Client: This site on a Micromonospora flavin reductase mixes greasy leucines and prolines with charged groups and exposed backbone. How does a nanobody cover the greasy parts without stranding the polar ones?

The target sequence is: MEPHRPLKPLWVCAGCGDPWPCAVARLLLRARHETDRVRLYVLLTAVFAQAARDLYTLNPYDTPRPHALFARFVDWSDPRFR

My starting nanobody is: QVQLQESGGGLVQAGGSLRLSCAASAAISSTYIMGWYRQAPGKERAAAAAAGSEGRTFAADSVKGRFTISRDNAKNTVYLQMNSLKPEDTAVYYCAASRPSRSTLVYWGQGTQVTVSS

Here is the predicted structure of the unmutated complex.
């Protein structure tokens, strides 16, 4: 029962409709991985790859640039900035 | 800025068909990803189908083979043809539009009720 989970293939938030990860999803993920921030970072790189694949499959010639998508999905979780 | 309006919902018997429409208030380029999501009573919103560019589509496993999404870009409209309807398809159906390469904004419609009686 994850109210702020991603809805594939558009990767929008099930709870609020914003692009996932939304602000609440980010807070919940940080809380769940408070002692495992490196694991969260690694998990999110895998999620980023899945999102990139979904978006590319639907729109191969109009996908977000890789660095922008990485910033959306991963950068906010960087364990170096606690 | 962009408004989405769903229509075509209603009451139908199991085994029946409905066609949902989602009309956009302004031109939606063919590079927008258009999707149909649904929310059954007491449940979280879930994906049903999505349409990308050049006829590319997605359908959730629970509706694959029964629901078909299509687009008419000249009319700024996306359709969901729902066949072989089951009581578990009962939900509010929402249209969504996104172009993540250009914006983080997601547009949502207000929803249309689909009720499938046994």

Consultant: Every structure and outcome here is computed, not measured. Numbering runs sequentially along each chain, without an antibody scheme. Each round alters the parent, meaning the best binder so far.

Client: Binder S101, in CDR3, hydrogen-bonds to target D62 and lies against T63. With S101F, does the binder hold on any differently?

Consultant: Yes, its predicted hold weakens. The ring reaches target L55 and L69 but cannot hydrogen-bond to D62, which probably costs it. D62 also trades its salt bridge from binder R99 to R102.

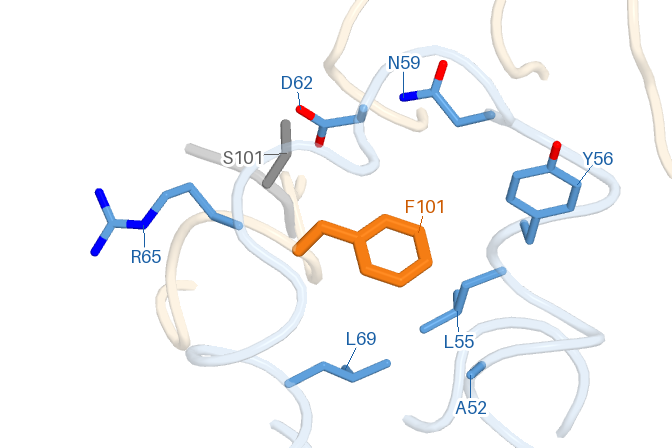
S101F near target L55, D62 and L69, with the old side chain gray, the new one orange and target residues blue. Throughout, dashed lines are the polar contacts of just the one model drawn; a bond that most other predictions lack is treated as absent in the text.

Client: Next come I33Q, R56V, S98Y and S101N together. I33 in CDR1 touches target L10 and L58, R56 in CDR2 touches L58 and P60, S98 in CDR3 grazes L10, and S101 bonds to D62. Before I order this, does it hurt binding?

Consultant: Yes, predicted binding suffers. Y98 gains a hydrogen bond to target R72 and N101 keeps the D62 bond, but V56 leaves P60. Polar Q33 may suit the leucines poorly, though no substitution can be singled out.

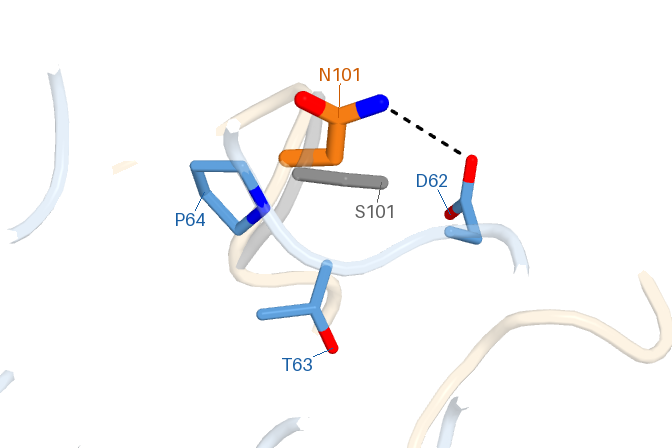
S101N with target D62, T63 and P64.

Client: Would A50S, R56S, P100M and S101K be predicted to bind better or worse? A50 in CDR2 skims target P9, L10 and L58, P100 rests on L55 and P64, and R56 and S101 sit as before.

Consultant: Worse, by prediction. M100 adds target L10, but S56 trades its packing for a bond to the T57 backbone. D62 loses its hydrogen bond from position 101 and its salt bridge from binder R99, which may contribute.

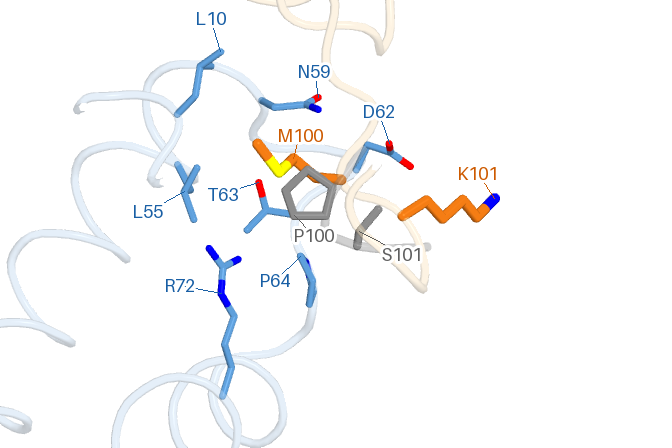
P100M and S101K amid target L10, L55, D62 and P64.

Client: My colleague thinks the variant with T31L, T57L, A96M and S101N will be predicted to bind more poorly. T31 in CDR1 hydrogen-bonds to target N59 and, like S101, to D62; binder T57 and A96 only brush L58 and L10, respectively. Is my colleague right?

Consultant: No, predicted binding is comparable. M96 settles against target L10, while positions 31 and 101 stop bonding to D62 and binder W108 loses V12 and its G17 bond. Gains and losses may cancel.

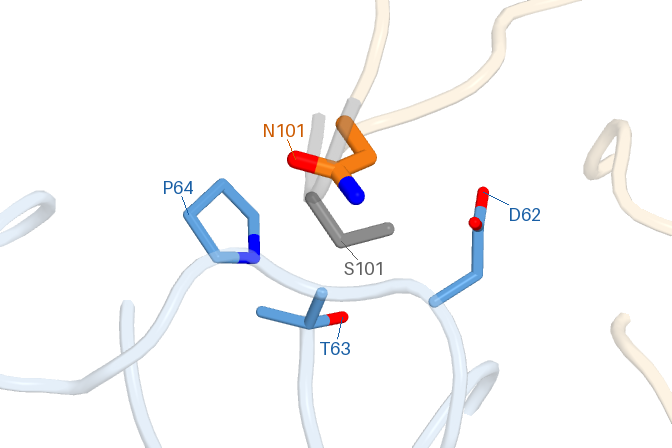
S101N beside target D62, T63 and P64.

Client: If S101N alone replaces that serine against target D62 and T63, does the hold change?

Consultant: Yes, it is predicted to hold better, and this becomes the parent. Asparagine keeps the D62 hydrogen bond and also reaches target P64, so it apparently adds contact while still serving the carboxylate.

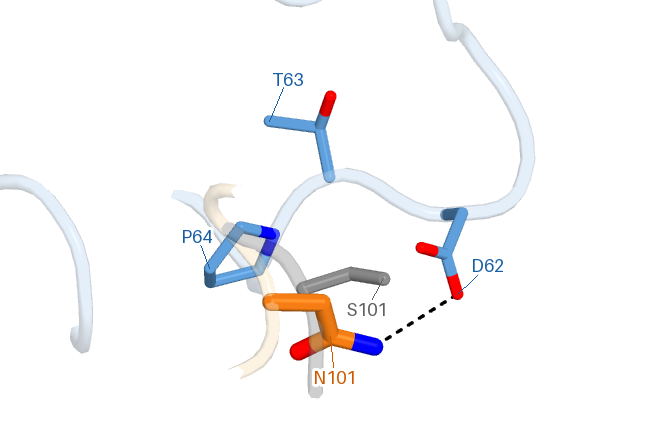
The single substitution S101N with target D62, T63 and P64.

Client: Binder I33 now lies against target L10, L58 and N59. Would ordering I33P hurt binding?

Consultant: No, it is essentially neutral in the model, so the parent stays. Proline keeps only target L10, but binder P100 picks up D62 and T104 picks up P19, perhaps compensating.

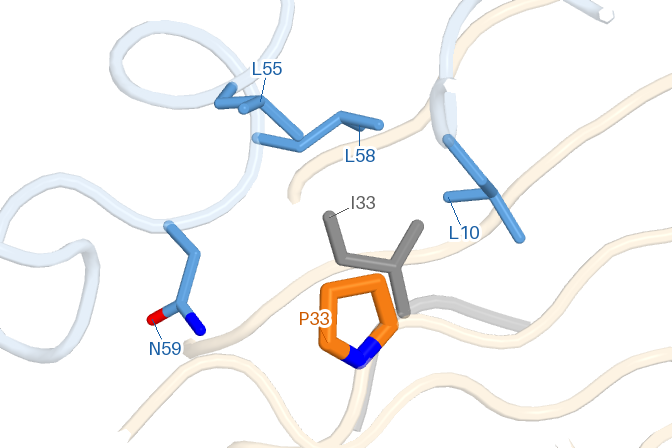
I33P near target L10, L58 and N59.

Client: Binder T31 now touches target D62 and bonds to N59 through its own backbone. Is T31Y better or worse than the parent?

Consultant: Better, according to the prediction, and we carry it forward. Tyrosine keeps both contacts, while binder S53 loses a backbone bond to N59. Those contacts do not explain the gain.

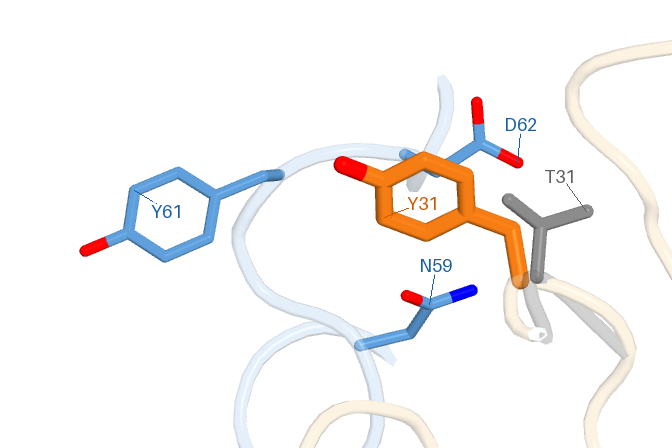
T31Y with target N59, Y61 and D62.

Client: Binder N101 bonds to target D62 and touches T63 and P64. Is my colleague right that N101A is expected to bind more poorly?

Consultant: Yes, the prediction agrees. Alanine gives up the D62 bond and the P64 contact, and binder Y37 loses bonds to the target backbone at L7 and K8. The amide seems useful in this parent.

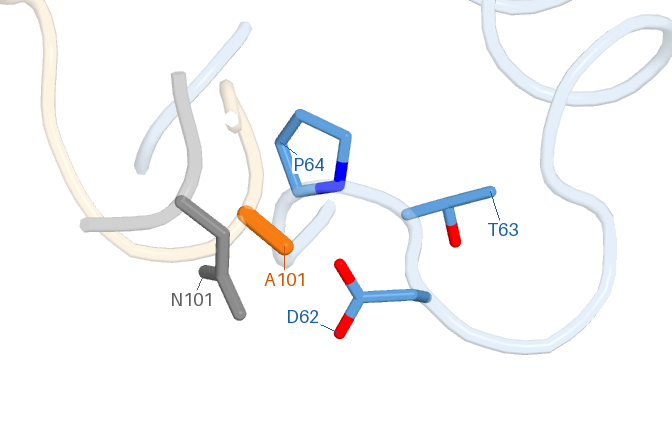
N101A beside target D62, T63 and P64.

Client: Binder G35, in CDR1, hardly reaches target L10. Does swapping in G35E alter the grip?

Consultant: Yes, the predicted grip is far weaker. Glutamate presses on target L10, and binder I33 loses both L10 and L58. A charge beside a leucine is probably costly to bury, and its bulk may crowd the neighbors.

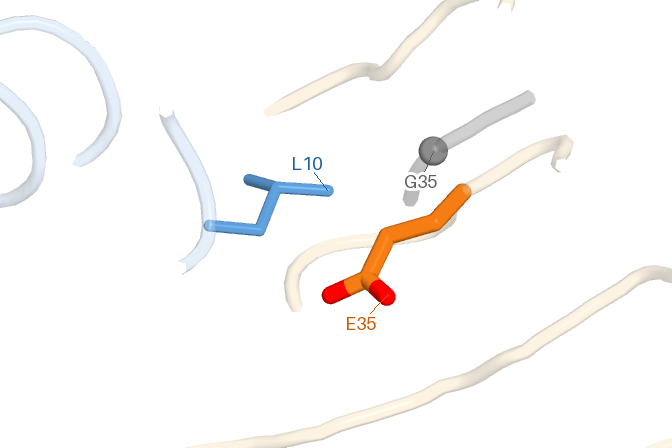
G35E next to target L10.

Client: Binder Y31 lies on target D62, with its backbone bonded to N59. Before Y31G goes on the order sheet, does it hurt?

Consultant: Yes, computed binding drops. The backbone bond survives, but the D62 contact goes. Having a side chain here seems to matter, and glycine may also loosen the loop.

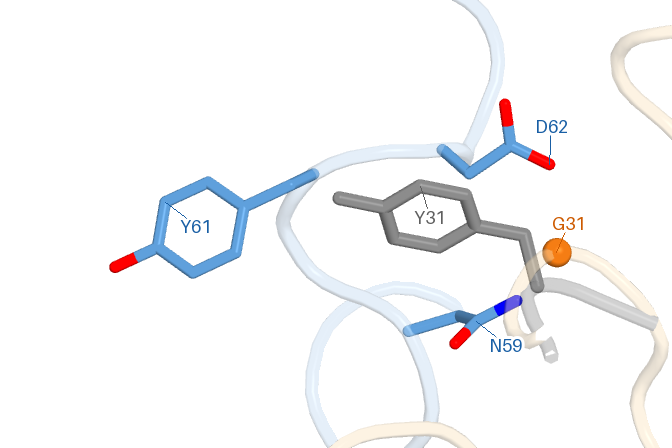
Y31G near target N59, Y61 and D62.

Client: How would G52D, R56Q, P100E and N101Y compare with the parent? G52 in CDR2 grazes target L58, R56 covers L58 and P60, P100 touches P64, and N101 bonds to D62.

Consultant: Far worse, by prediction. The model cannot place this variant reliably, so its contacts are unknown. Glutamate near target D62 might be repelled, but any of the substitutions could be responsible.

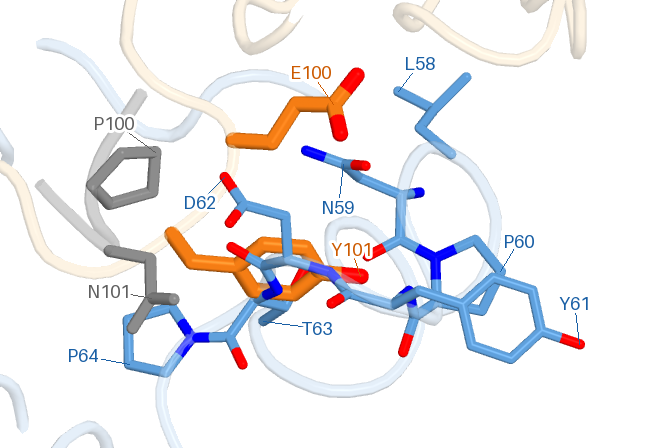
N101Y and P100E laid onto the parent's pose, near target D62, T63 and P64.

Client: My colleague expects poorer predicted binding from Y31S, S98L, N101A and T104P together. Y31 touches target N59 and D62, N101 bonds to D62, and in CDR3, S98 just brushes L10 and T104 just brushes P19. Your opinion?

Consultant: No, it is predicted to bind more strongly and becomes the parent. L98 packs against target L10, P104 meets P19 and R72, and S31 keeps the tyrosine's contacts. A101 only skims P64, and alanine alone was unfavorable earlier. The added nonpolar contact plausibly outweighs that, though this round cannot divide the credit.

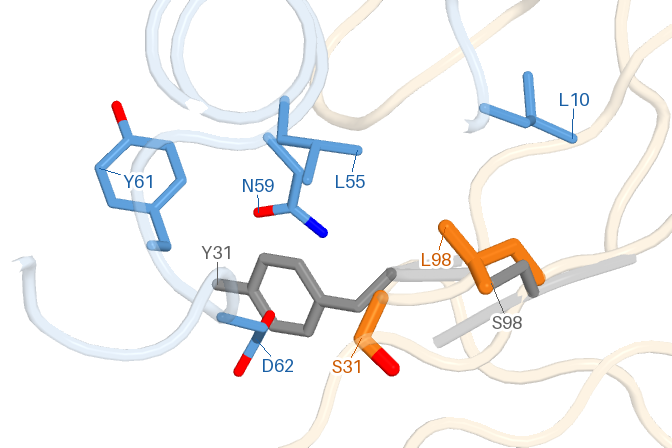
Y31S and S98L with target L10, L55, N59 and D62.

Client: In this parent, binder I33 still touches target L10, L58 and N59. Does I33P change the hold here?

Consultant: Yes, the modelled hold weakens. Proline loses target L58, and binder Y37 loses L10 and a backbone bond to L7. Since I33P was neutral before, its cost seems to depend on the surrounding residues.

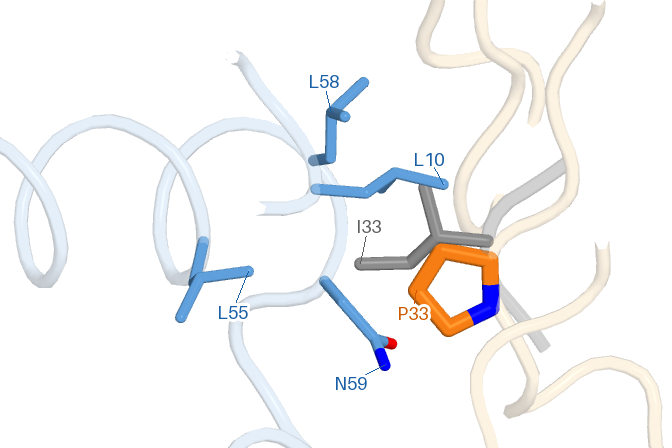
I33P among target L10, L58 and N59.

Client: Binder S31 touches target D62 and bonds through its backbone to N59. Would S31T harm binding?

Consultant: No, it is predicted to be neutral, and we keep serine. Threonine makes the same contacts, so its extra methyl apparently adds little.

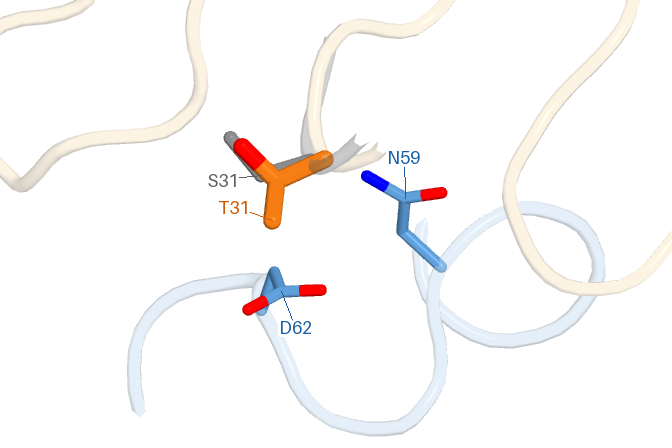
S31T with target N59 and D62.

Client: Binder L98 rests against target L10. Would L98T be expected to bind better or worse?

Consultant: Far worse, the model says. Threonine still touches L10, but it is shorter and partly polar, so it probably covers the leucine less well. That suggests L98 matters to the parent.

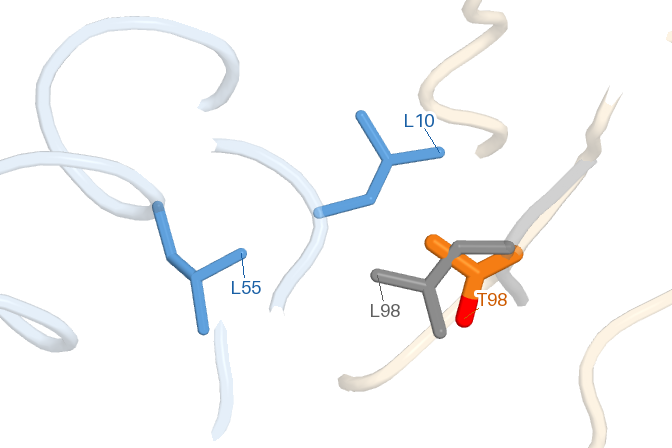
L98T near target L10 and L55.

Client: Binder V106, in CDR3, sits on target V12 and P19. Is it true, as my colleague thinks, that V106L is predicted to bind more poorly?

Consultant: Yes, much more poorly in the prediction. Leucine keeps both contacts and adds target D18, while binder R45 loses its backbone bond to R5. The longer side chain may fit badly and nudge the binder out of position.

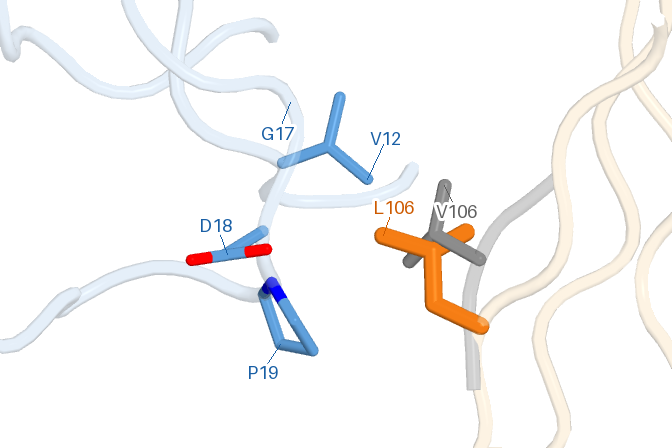
V106L with target V12, D18 and P19.

Client: Binder A96, at the base of CDR3, lightly touches target L10. With A96I, is the hold any different?

Consultant: Not really; predicted binding is unchanged, as is the parent. Isoleucine reaches target L10 and V12, but binder R45 loses its bond to R5. There seems to be room here, with little reward for filling it.

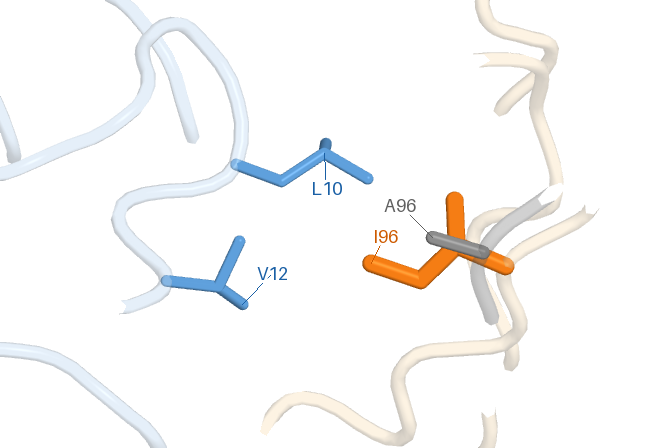
A96I beside target L10 and V12.

Client: Binder P104 lies against target P19 and R72. Before I order P104M, does it hurt binding?

Consultant: Yes, predicted binding suffers badly. Methionine keeps both partners and adds target P64, so its contacts do not explain the drop. Proline's rigid ring may hold CDR3 in a useful shape.

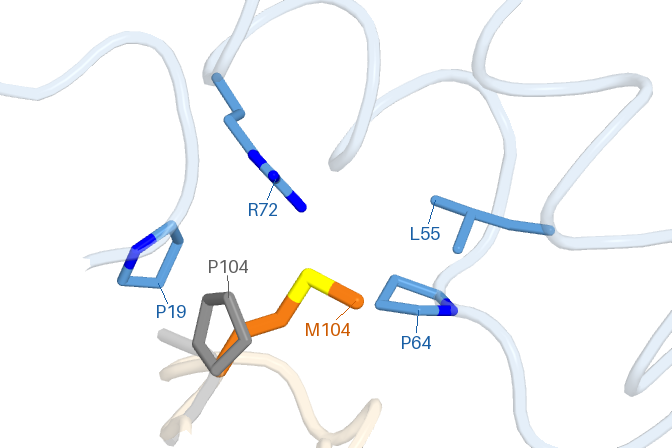
P104M with target P19, P64 and R72.

Client: Which design comes out best overall?

Consultant: The one carrying T31S, S98L, S101A and T104P relative to the start. It is predicted to bind far better than the starting nanobody, with a confidently modelled interface.

Its sequence is: QVQLQESGGGLVQAGGSLRLSCAASAAISSSYIMGWYRQAPGKERAAAAAAGSEGRTFAADSVKGRFTISRDNAKNTVYLQMNSLKPEDTAVYYCAALRPARSPLVYWGQGTQVTVSS

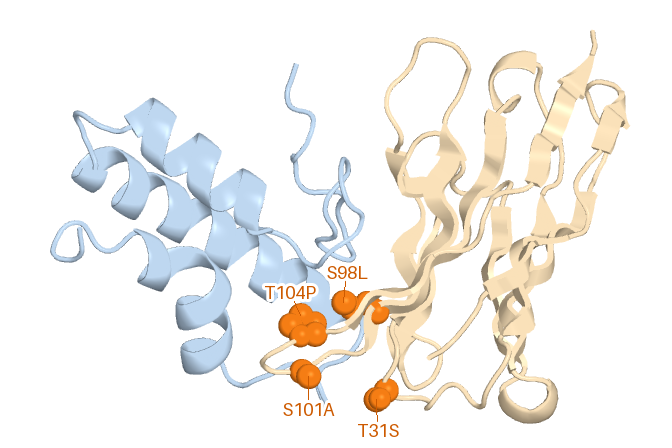
The whole final complex, with the target pale blue, the binder pale orange and side chains that differ from the start as orange spheres.

Client: So what does this target want from a binder?

Consultant: The predictions favor close-fitting nonpolar cover over target L10, V12 and P19. On the binder, that means leucine at 98, isoleucine at 33, compact valine at 106 and proline at 104.

Around that patch, binder framework residues supply polar contacts, though these were never varied: Y37 bonds to the target backbone at L7, K8 and L10, E44 pairs with R5, and W108 bonds to G17. In CDR2, binder S53 bonds to the backbone of target L58, and R56 lies over L58 and P60.

Near target N59 and D62, the predictions favor keeping a side chain at binder position 31, with serine and threonine comparable. At 101, asparagine did best among single substitutions, yet the best design manages with alanine.

They disfavor glutamate at binder 35, glycine at 31, threonine at 98, phenylalanine at 101, leucine at 106, methionine at 104 and, in the best design, proline at 33. Several of these touch more of the target yet fare worse, so fit appears to matter more than reach.